# Mutations in an antibody Fv designed against CdiI

The target was the ribonuclease toxin immunity protein CdiI from an unclassified Comamonas.

Target sequence: MDFPIVLCNDFFPAQAFFNSMKDRDFISTLEEFAKGIGRGFDDAVCEFPGELVSEDQPFKGVKFYLFEDEVVLSKLDFLRVLEEACLIYIARHPGDRIRIEELLGLIEVRNDIFNDTGGK

Starting Fv, numbered sequentially along each chain: VH: EVQLVQSGAEVKKPGASVKVSCKASGYTLTINNPHWVRQAPGQGLEWMGRIPNLGRDTNYAQKFQGRVTMTRDTSISTAYMELSRLRSDDTAVYYCARAILYYWGQGTLVTVSS VL: QSVLTQPPSVSEAPRQRVTISCSGSSSNFGDLDFHWYQQLPGKAPKLLIYYNDERDAGVSDRFSGSKSGTSASLAISGLQSEDEADYYCAATDYSADTYVFGGGTKLTVL

The predicted pose of the binder on its target:
């Protein structure tokens, strides 16, 4: 398990997402997040509001789901978990710290990706 | 909604030191270190460095090595840049910035004159 | 150490299009990701374009970025008087762990 993150029970679908993520996919995942694009690892999926189709219920934050279970993390909760993942990655790849700082900063400043502000 | 507020303008004599502060309001991440950038009158932007991370990485521009120290106090969300042995060509506006240099402070004018 | 070269000034008429170039001299130029900043007089710089062609939220689609060959470019279409500013390209030099600004380009809308 490359990202052994532990979250509260209510956040288990988010925990499953990060626990399933592999080291080799981390930077590309951050790049997708900076564009408001989610990903899936095994059966755990991460979705941003801008990815909704017309019949989906809107949300603010980031949705994680695992089969029937789902949770929406607030922007702050998402960024805290993502920072933890960044620290784990940097400990293994200290030469990437500047790139990780830049990508996390981009995600932090992009309020629009956490809100359904566009039509689909 | 993140705002960076810098300390006020300073006038210094050659040979002195200056310490500029930059306080972040709102949410800040512990691994997202501030950068410092200066701009001399009528000149372009010049990157000075960022707070060194853990380990052996050096994050200061070579021009400022040995004269600059960048620190942070996370308990008050404040970063500092100290430049020593000032000379007249250090007269500039000094900015803090973070997040791929998206958030910028308002700038701090440091004037070095005799 | 990377150096980013920009023309010192460009000018063009209102409603026209202008392109501002940015050329790297680093041996790893092809590995760099370029950012573009606008600086209005007396103001801090403002990020317009990041990672070559991604527009910041709230930035008009009149602004676009691209990277081709040894050059990065900022294009501004439909020029307006409020576009008069200094424009800087920037990049992270990951091999030296430094951030580099171009010399800046003053845009005049005639």
């Amino acid at each position: 398990m490359d990202f052994p993150i532990v979250l509260c029970n209510d956040f288990f679908p988010a925990q499953a997402f990060f626990n399933s993520m592999k080291d080799r996919d981390f930077i590309s995942t951050l790049e997708e997040f900076a564009k408001g694009i989610g990903r899936g690892f095994d059966d755990a999926v991460c979705e941003f509001p801008g990815e909704l189709v017309s019949e989906d219920q809107p949300f603010k934050g980031v949705k994680f789901y695992l089969f029937e279970d789902e949770v929406v993390l607030s922007k702050l909760d998402f960024l805290r978990v993502l920072e933890e993942a960044c620290l784990i990655y940097i400990a293994r790849h200290p030469g990437d710290r500047i790139r990780i700082e830049e990508l996390l900063g981009l995600i932090e400043v992009r309020n629009d990706i956490f809100n359904d502000t566009g039509g689909k | 909604e993140v705002q960076l507020v810098q300390s006020g303008a300073e006038v210094k004599k050659p040979g002195a030191s200056v310490k500029v502060s930059c306080k972040a309001s709102g949410y800040t991440l512990t691994i997202n270190n501030p950068h410092w950038v200066r701009q001399a009158p009528g000149q372009g932007l010049e990157w000075m460095g960022r707070i060194p991370n853990l380990g052996r990485d050096t994050n200061y521009a070579q021009k400022f090595q040995g004269r600059v120290t960048m620190t942070r106090d996370t308990s008050i969300s404040t970063a500092y840049m100290e430049l020593s042995r000032l000379r007249s060509d250090d007269t500039a506006v000094y900015y803090c910035a973070r997040a791929i240099l998206y958030y910028w402070g308002q700038g701090t004018l440091v004037t070095v004159s005799s | 150490q990377s150096v980013l070269t920009q023309p010192p000034s460009v000018s063009e008429a209102p409603r026209q299009r202008v392109t501002i170039s940015c050329s790297g001299s680093s041996s790893n130029f092809g590995d760099l990701d370029f950012h573009w900043y606008q600086q209005l007089p007396g103001k801090a710089p403002k990020l317009l374009i990041y990672y070559n062609d991604e527009r910041d939220a709230g930035v008009s689609d009149r602004f676009s970025g691209s990277k081709s060959g040894t050059s990065a470019s900022l294009a501004i279409s439909g020029l307006q008087s409020e576009d008069e500013a200094d424009y800087y390209c920037a990049a992270t030099d990951y091999s030296a762990d430094t951030y580099v600004f171009g010399g800046g380009t003053k845009l005049t809308v005639l």

Nothing was measured in the laboratory; all structures and effects on binding are model predictions.

## Trial 1: light-chain D33T

Changing light-chain D to T at position 33 was predicted to weaken binding relative to the template (the best design so far, here the starting Fv). In CDR-L1, D33 had only grazed target R99. Its negative charge may have helped near that arginine, but the variant could not be placed reliably on the target.

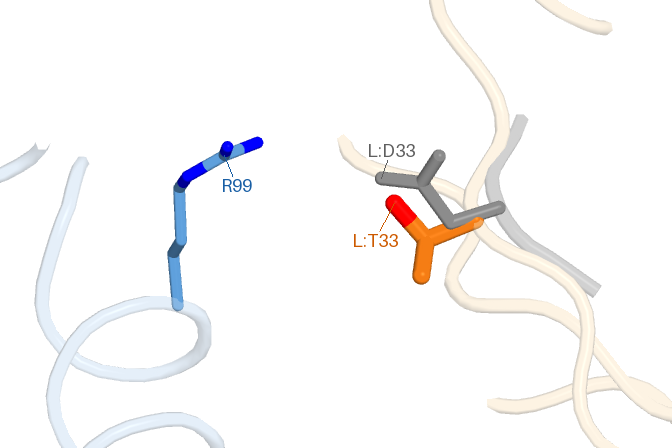
Light-chain D33T laid onto the earlier pose near target R99, with the old side chain gray, the new one orange and target residues blue. The close-ups each come from a single predicted structure, whose polar contacts are dashed; only those that persist from model to model count as bonds in the text.

## Trial 2: heavy-chain L29I and Y102L

Heavy-chain L to I at position 29, with Y to L at position 102, sharply reduced predicted binding. L29 in CDR-H1 had rested against target E83, L104 and E108, and Y102 in CDR-H3 against target V109. Both replacements stayed hydrophobic but changed shape. No dependable pose emerged, and neither mutation could be blamed individually.

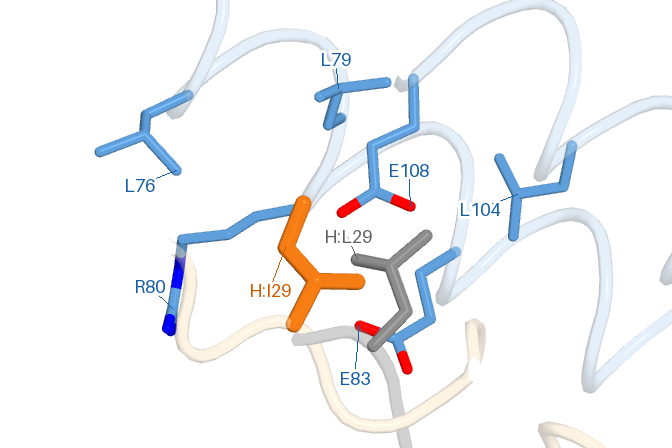
Heavy-chain L29I with target L76, L79, R80, E83, L104 and E108.

## Trial 3: heavy-chain Y27I and G55D

With heavy-chain Y to I at position 27 and G to D at position 55, modelled association was favored over the template. Y27 in CDR-H1 had lain against target L76, L79, R80 and E108, whereas I27 merely brushed E108. Position 55 in CDR-H2 made no lasting contact as either residue. The contacts did not explain the gain, and both mutations were carried forward.

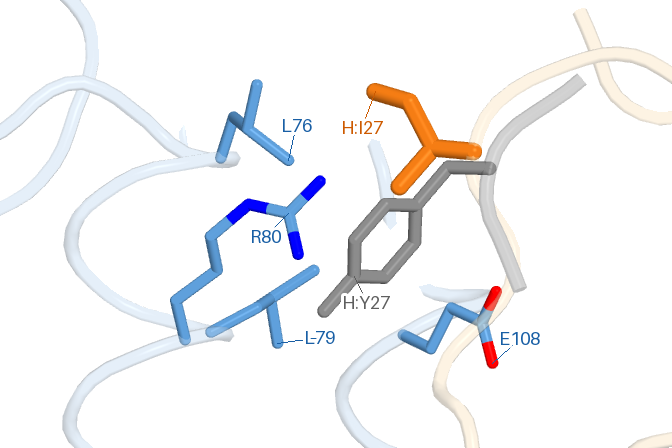
Heavy-chain Y27I with target L76, L79, R80 and E108.

## Trial 4: heavy-chain I31L

The variant with heavy-chain I to L at position 31 had stronger predicted binding and became the template. This CDR-H1 residue kept its backbone hydrogen bond to target E83 and its packing against E83, L87, E101 and L104, and now also reached I90. Leucine branches farther from the backbone, which probably suited this hydrophobic patch between helices. Heavy-chain D55 also formed a salt bridge with target R97.

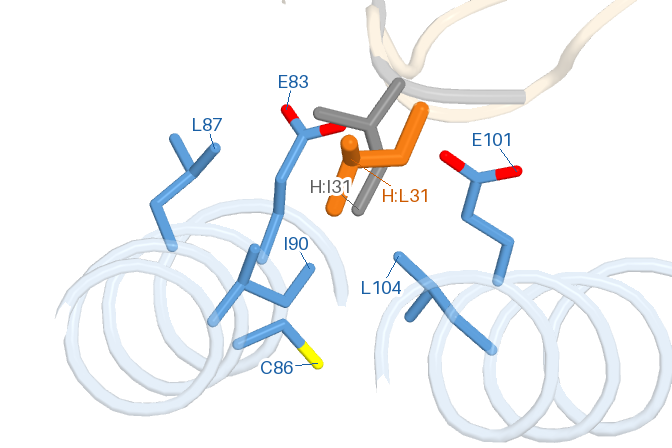
Heavy-chain I31L with target E83, C86, L87, I90, E101 and L104.

## Trial 5: heavy-chain L29K and Y103M

The computed outcome of heavy-chain L to K at position 29, with Y to M at position 103, was strongly negative for binding. L29 had sat against target L79, E83, L104 and E108, but K29 made no persistent contact. In CDR-H3, M103 touched target V109 as the tyrosine had. The pose shifted, and heavy-chain T30 and L31 lost their backbone hydrogen bonds to E83. A charge probably suited the partly hydrophobic site of L29 poorly, although the lysine was not tested alone.

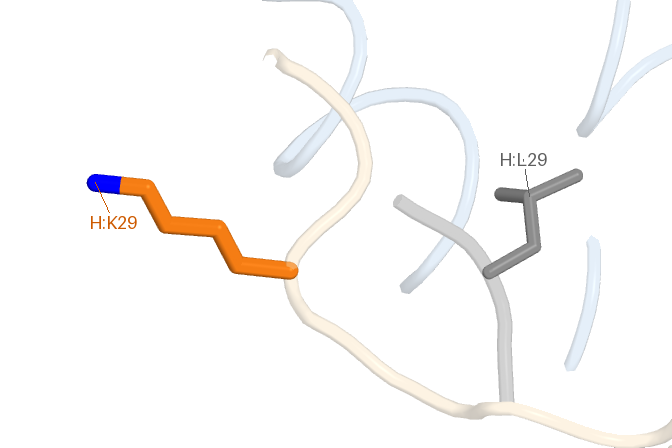
Heavy-chain L29K, with the old binder laid onto the new pose and no target residue close enough to draw.

## Trial 6: light-chain E54R

With light-chain E to R at position 54, the template was predicted to remain much the better binder. E54 in CDR-L2 had formed a salt bridge with target R110. The variant's placement was uncertain, but reversing the charge would be expected to turn that attraction into repulsion.

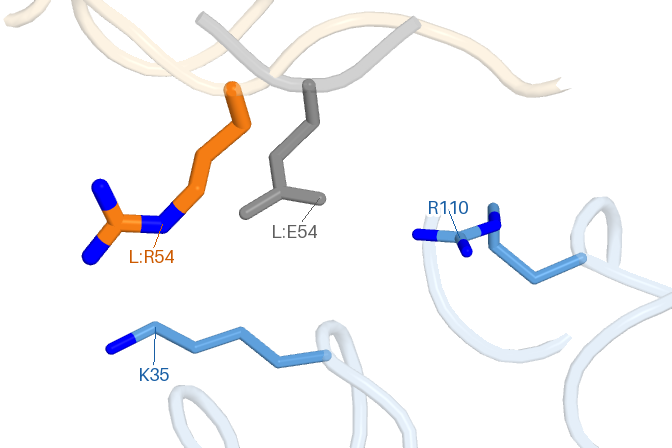
Light-chain E54R with target K35 and R110.

## Trial 7: light-chain G30E

Light-chain G to E at position 30 left predicted binding about where it was, and the template was kept. Neither residue engaged the target consistently from this CDR-L1 position. A salt bridge between light-chain D33 and target R99 disappeared, suggesting that this pairing was not essential.

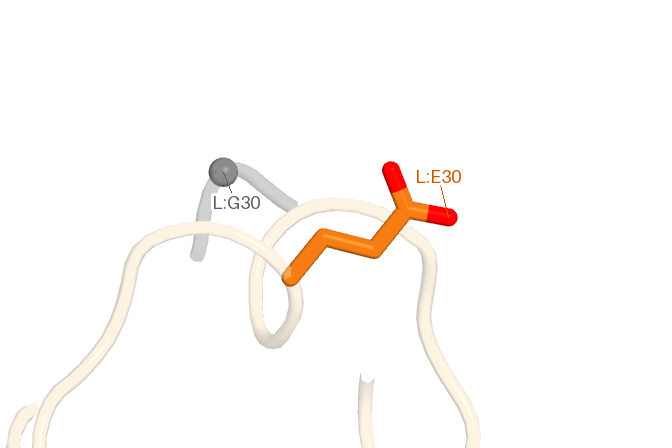
Light-chain G30E, with the old binder laid onto the new pose and no target residue within drawing range.

## Trial 8: light-chain Y50Q

For the binder carrying light-chain Y to Q at position 50, modelled association was strongly disfavored. This framework tyrosine had packed against target L106 and R110 and hydrogen-bonded to R110. Glutamine kept only a slight contact with L106, and the bridge from light-chain D33 to target R99 was also lost. The site appeared to need a broad ring as well as a polar tip.

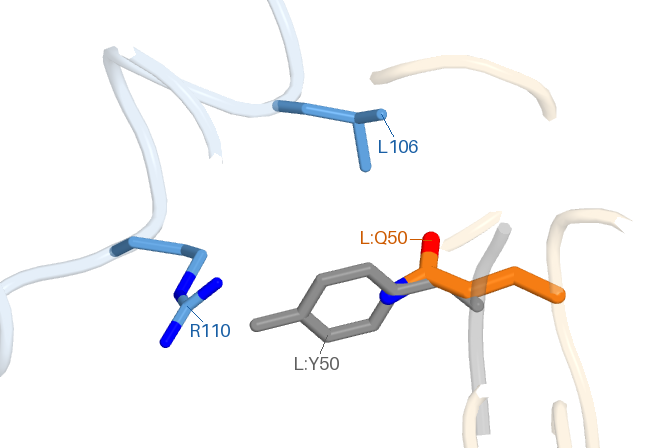
Light-chain Y50Q with target L106 and R110.

## Trial 9: heavy-chain N53Q and light-chain Y94E

The variant with heavy-chain N to Q at position 53 and light-chain Y to E at position 94 was predicted to bind much more weakly. N53 in CDR-H2 had only skimmed target R97 and E101, and Q53 had no regular partner. Y94 in CDR-L3 had covered target I98 and R99 and hydrogen-bonded to R99 and E102, whereas E94 scarcely reached R99. Light-chain Y50 packing and the E54 salt bridge at target R110 were lost too. Removing the tyrosine seemed the likelier cause, but the mutations were not separated.

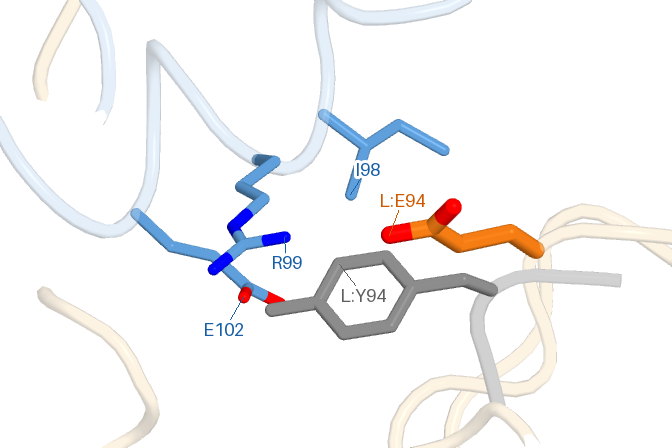
Light-chain Y94E with target I98, R99 and E102.

## Trial 10: light-chain E54H

Light-chain E to H at position 54 gave a strongly negative computed result for binding. Histidine lay against target K35 and made no salt bridge with R110. Since this largely neutral residue and arginine both fared badly, the loss of the negative charge was a plausible shared cause.

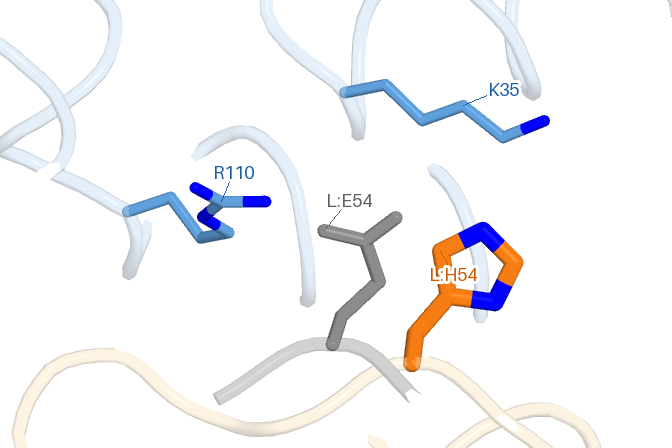
Light-chain E54H with target K35 and R110.

## Trial 11: heavy-chain T28E and L29Y

With heavy-chain T to E at position 28 and L to Y at position 29, the template was again predicted to be the better binder. Position 28 in CDR-H1 exchanged contact with target L76 for a backbone hydrogen bond to E108. Y29 hydrogen-bonded to the L76 backbone and lay against L76, L79, R80, E83 and E108, but lacked the leucine's contact with L104. Heavy-chain L31 lost its hydrogen bond to target E83 and its contact with I90. The new interactions may have come at the cost of how the loop was seated.

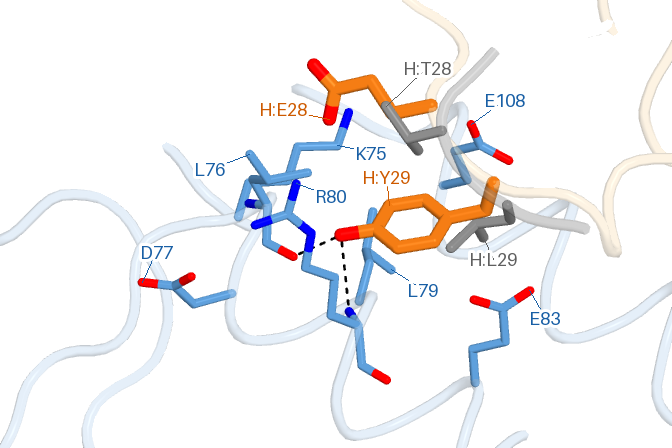
Heavy-chain T28E and L29Y with target K75, L76, D77, L79, R80, E83 and E108.

## Trial 12: light-chain T92H

Light-chain T to H at position 92 greatly reduced predicted binding. T92 in CDR-L3 had touched and hydrogen-bonded to target E102, while histidine leaned on I98 instead. Light-chain Y50 also stopped packing against target R110. A small hydroxyl side chain probably fitted beside E102 better than a ring.

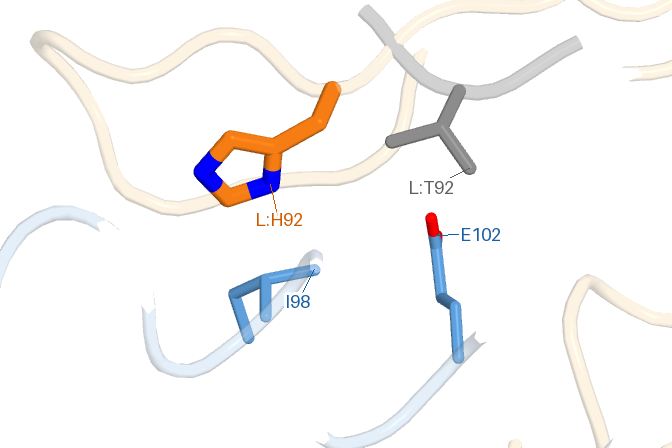
Light-chain T92H with target I98 and E102.

## Trial 13: heavy-chain P52A

With heavy-chain P to A at position 52, modelled association was strongly favored, and this variant became the template. The CDR-H2 proline had made no stable contact, and alanine only just reached target R97. Nearby, heavy-chain D57 gained a salt bridge with R97, and heavy-chain R50 paired with target E101 despite approaching the like-charged R97. A few contacts lapsed, including the bridge from light-chain D33 to target R99.

Removing the proline may have let the loop settle more favorably. The R50–E101 bridge was unlikely to be the whole explanation, since it had also appeared in trials 5, 8 and 12.

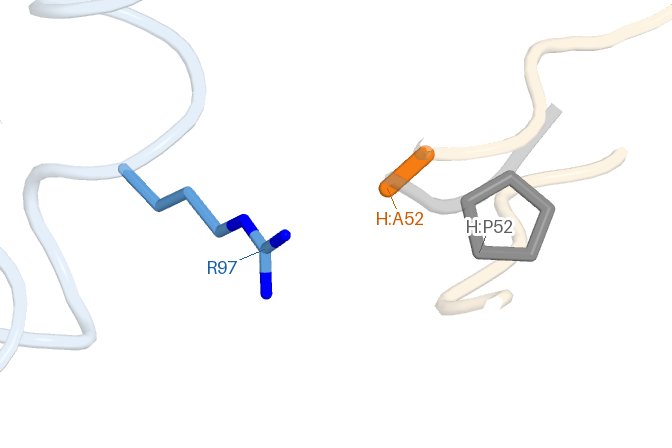
Heavy-chain P52A with target R97.

## Trial 14: heavy-chain A99Y

The variant with heavy-chain A to Y at position 99 had far weaker predicted binding. A99 in CDR-H3 had sat lightly against target G105, E108 and V109. Tyrosine packed against E108 and V109 and hydrogen-bonded to E108, but the contacts of heavy-chain L31 with target I90 and heavy-chain D57 with target R97 were lost. The bulky ring may have displaced the binder from its better fit elsewhere.

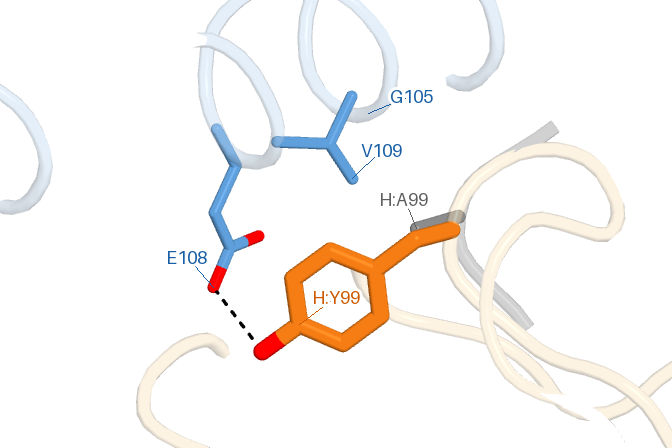
Heavy-chain A99Y with target G105, E108 and V109.

## Final design and target preferences

The best design came from trial 13 and carried heavy-chain Y27I, I31L, P52A and G55D. Its interface was confidently modelled, and its predicted binding was far better than that of the starting Fv.

Final sequence: VH: EVQLVQSGAEVKKPGASVKVSCKASGITLTLNNPHWVRQAPGQGLEWMGRIANLDRDTNYAQKFQGRVTMTRDTSISTAYMELSRLRSDDTAVYYCARAILYYWGQGTLVTVSS VL: QSVLTQPPSVSEAPRQRVTISCSGSSSNFGDLDFHWYQQLPGKAPKLLIYYNDERDAGVSDRFSGSKSGTSASLAISGLQSEDEADYYCAATDYSADTYVFGGGTKLTVL

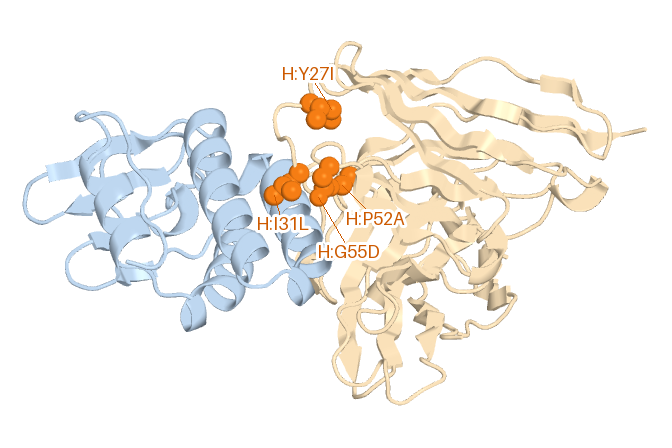
The final complex, with the target pale blue, the binder pale orange and side chains that differ from the start as orange spheres.

On this mostly helical surface, the predictions favored leucine at heavy-chain position 31 against target L87, I90 and L104, with the backbone of positions 30 and 31 hydrogen-bonded to target E83. They also supported keeping heavy-chain L29, although it was only ever replaced alongside another mutation. In CDR-H2 they favored alanine over proline at position 52, with D55 and D57 facing target R97. In CDR-H3 they favored a small residue at position 99, while I100, Y102 and Y103 covered target L106 and V109.

In the light chain, the predictions favored tyrosine at position 50 and an acid at position 54, both engaging target R110. Around target E102 they favored a small hydrogen-bonding residue at position 92 and, less certainly, tyrosine at position 94. They argued against removing the charge at light-chain position 54, stripping the rings from those light-chain tyrosines, or adding bulk at light-chain position 92 or heavy-chain position 99, even where it created new contacts.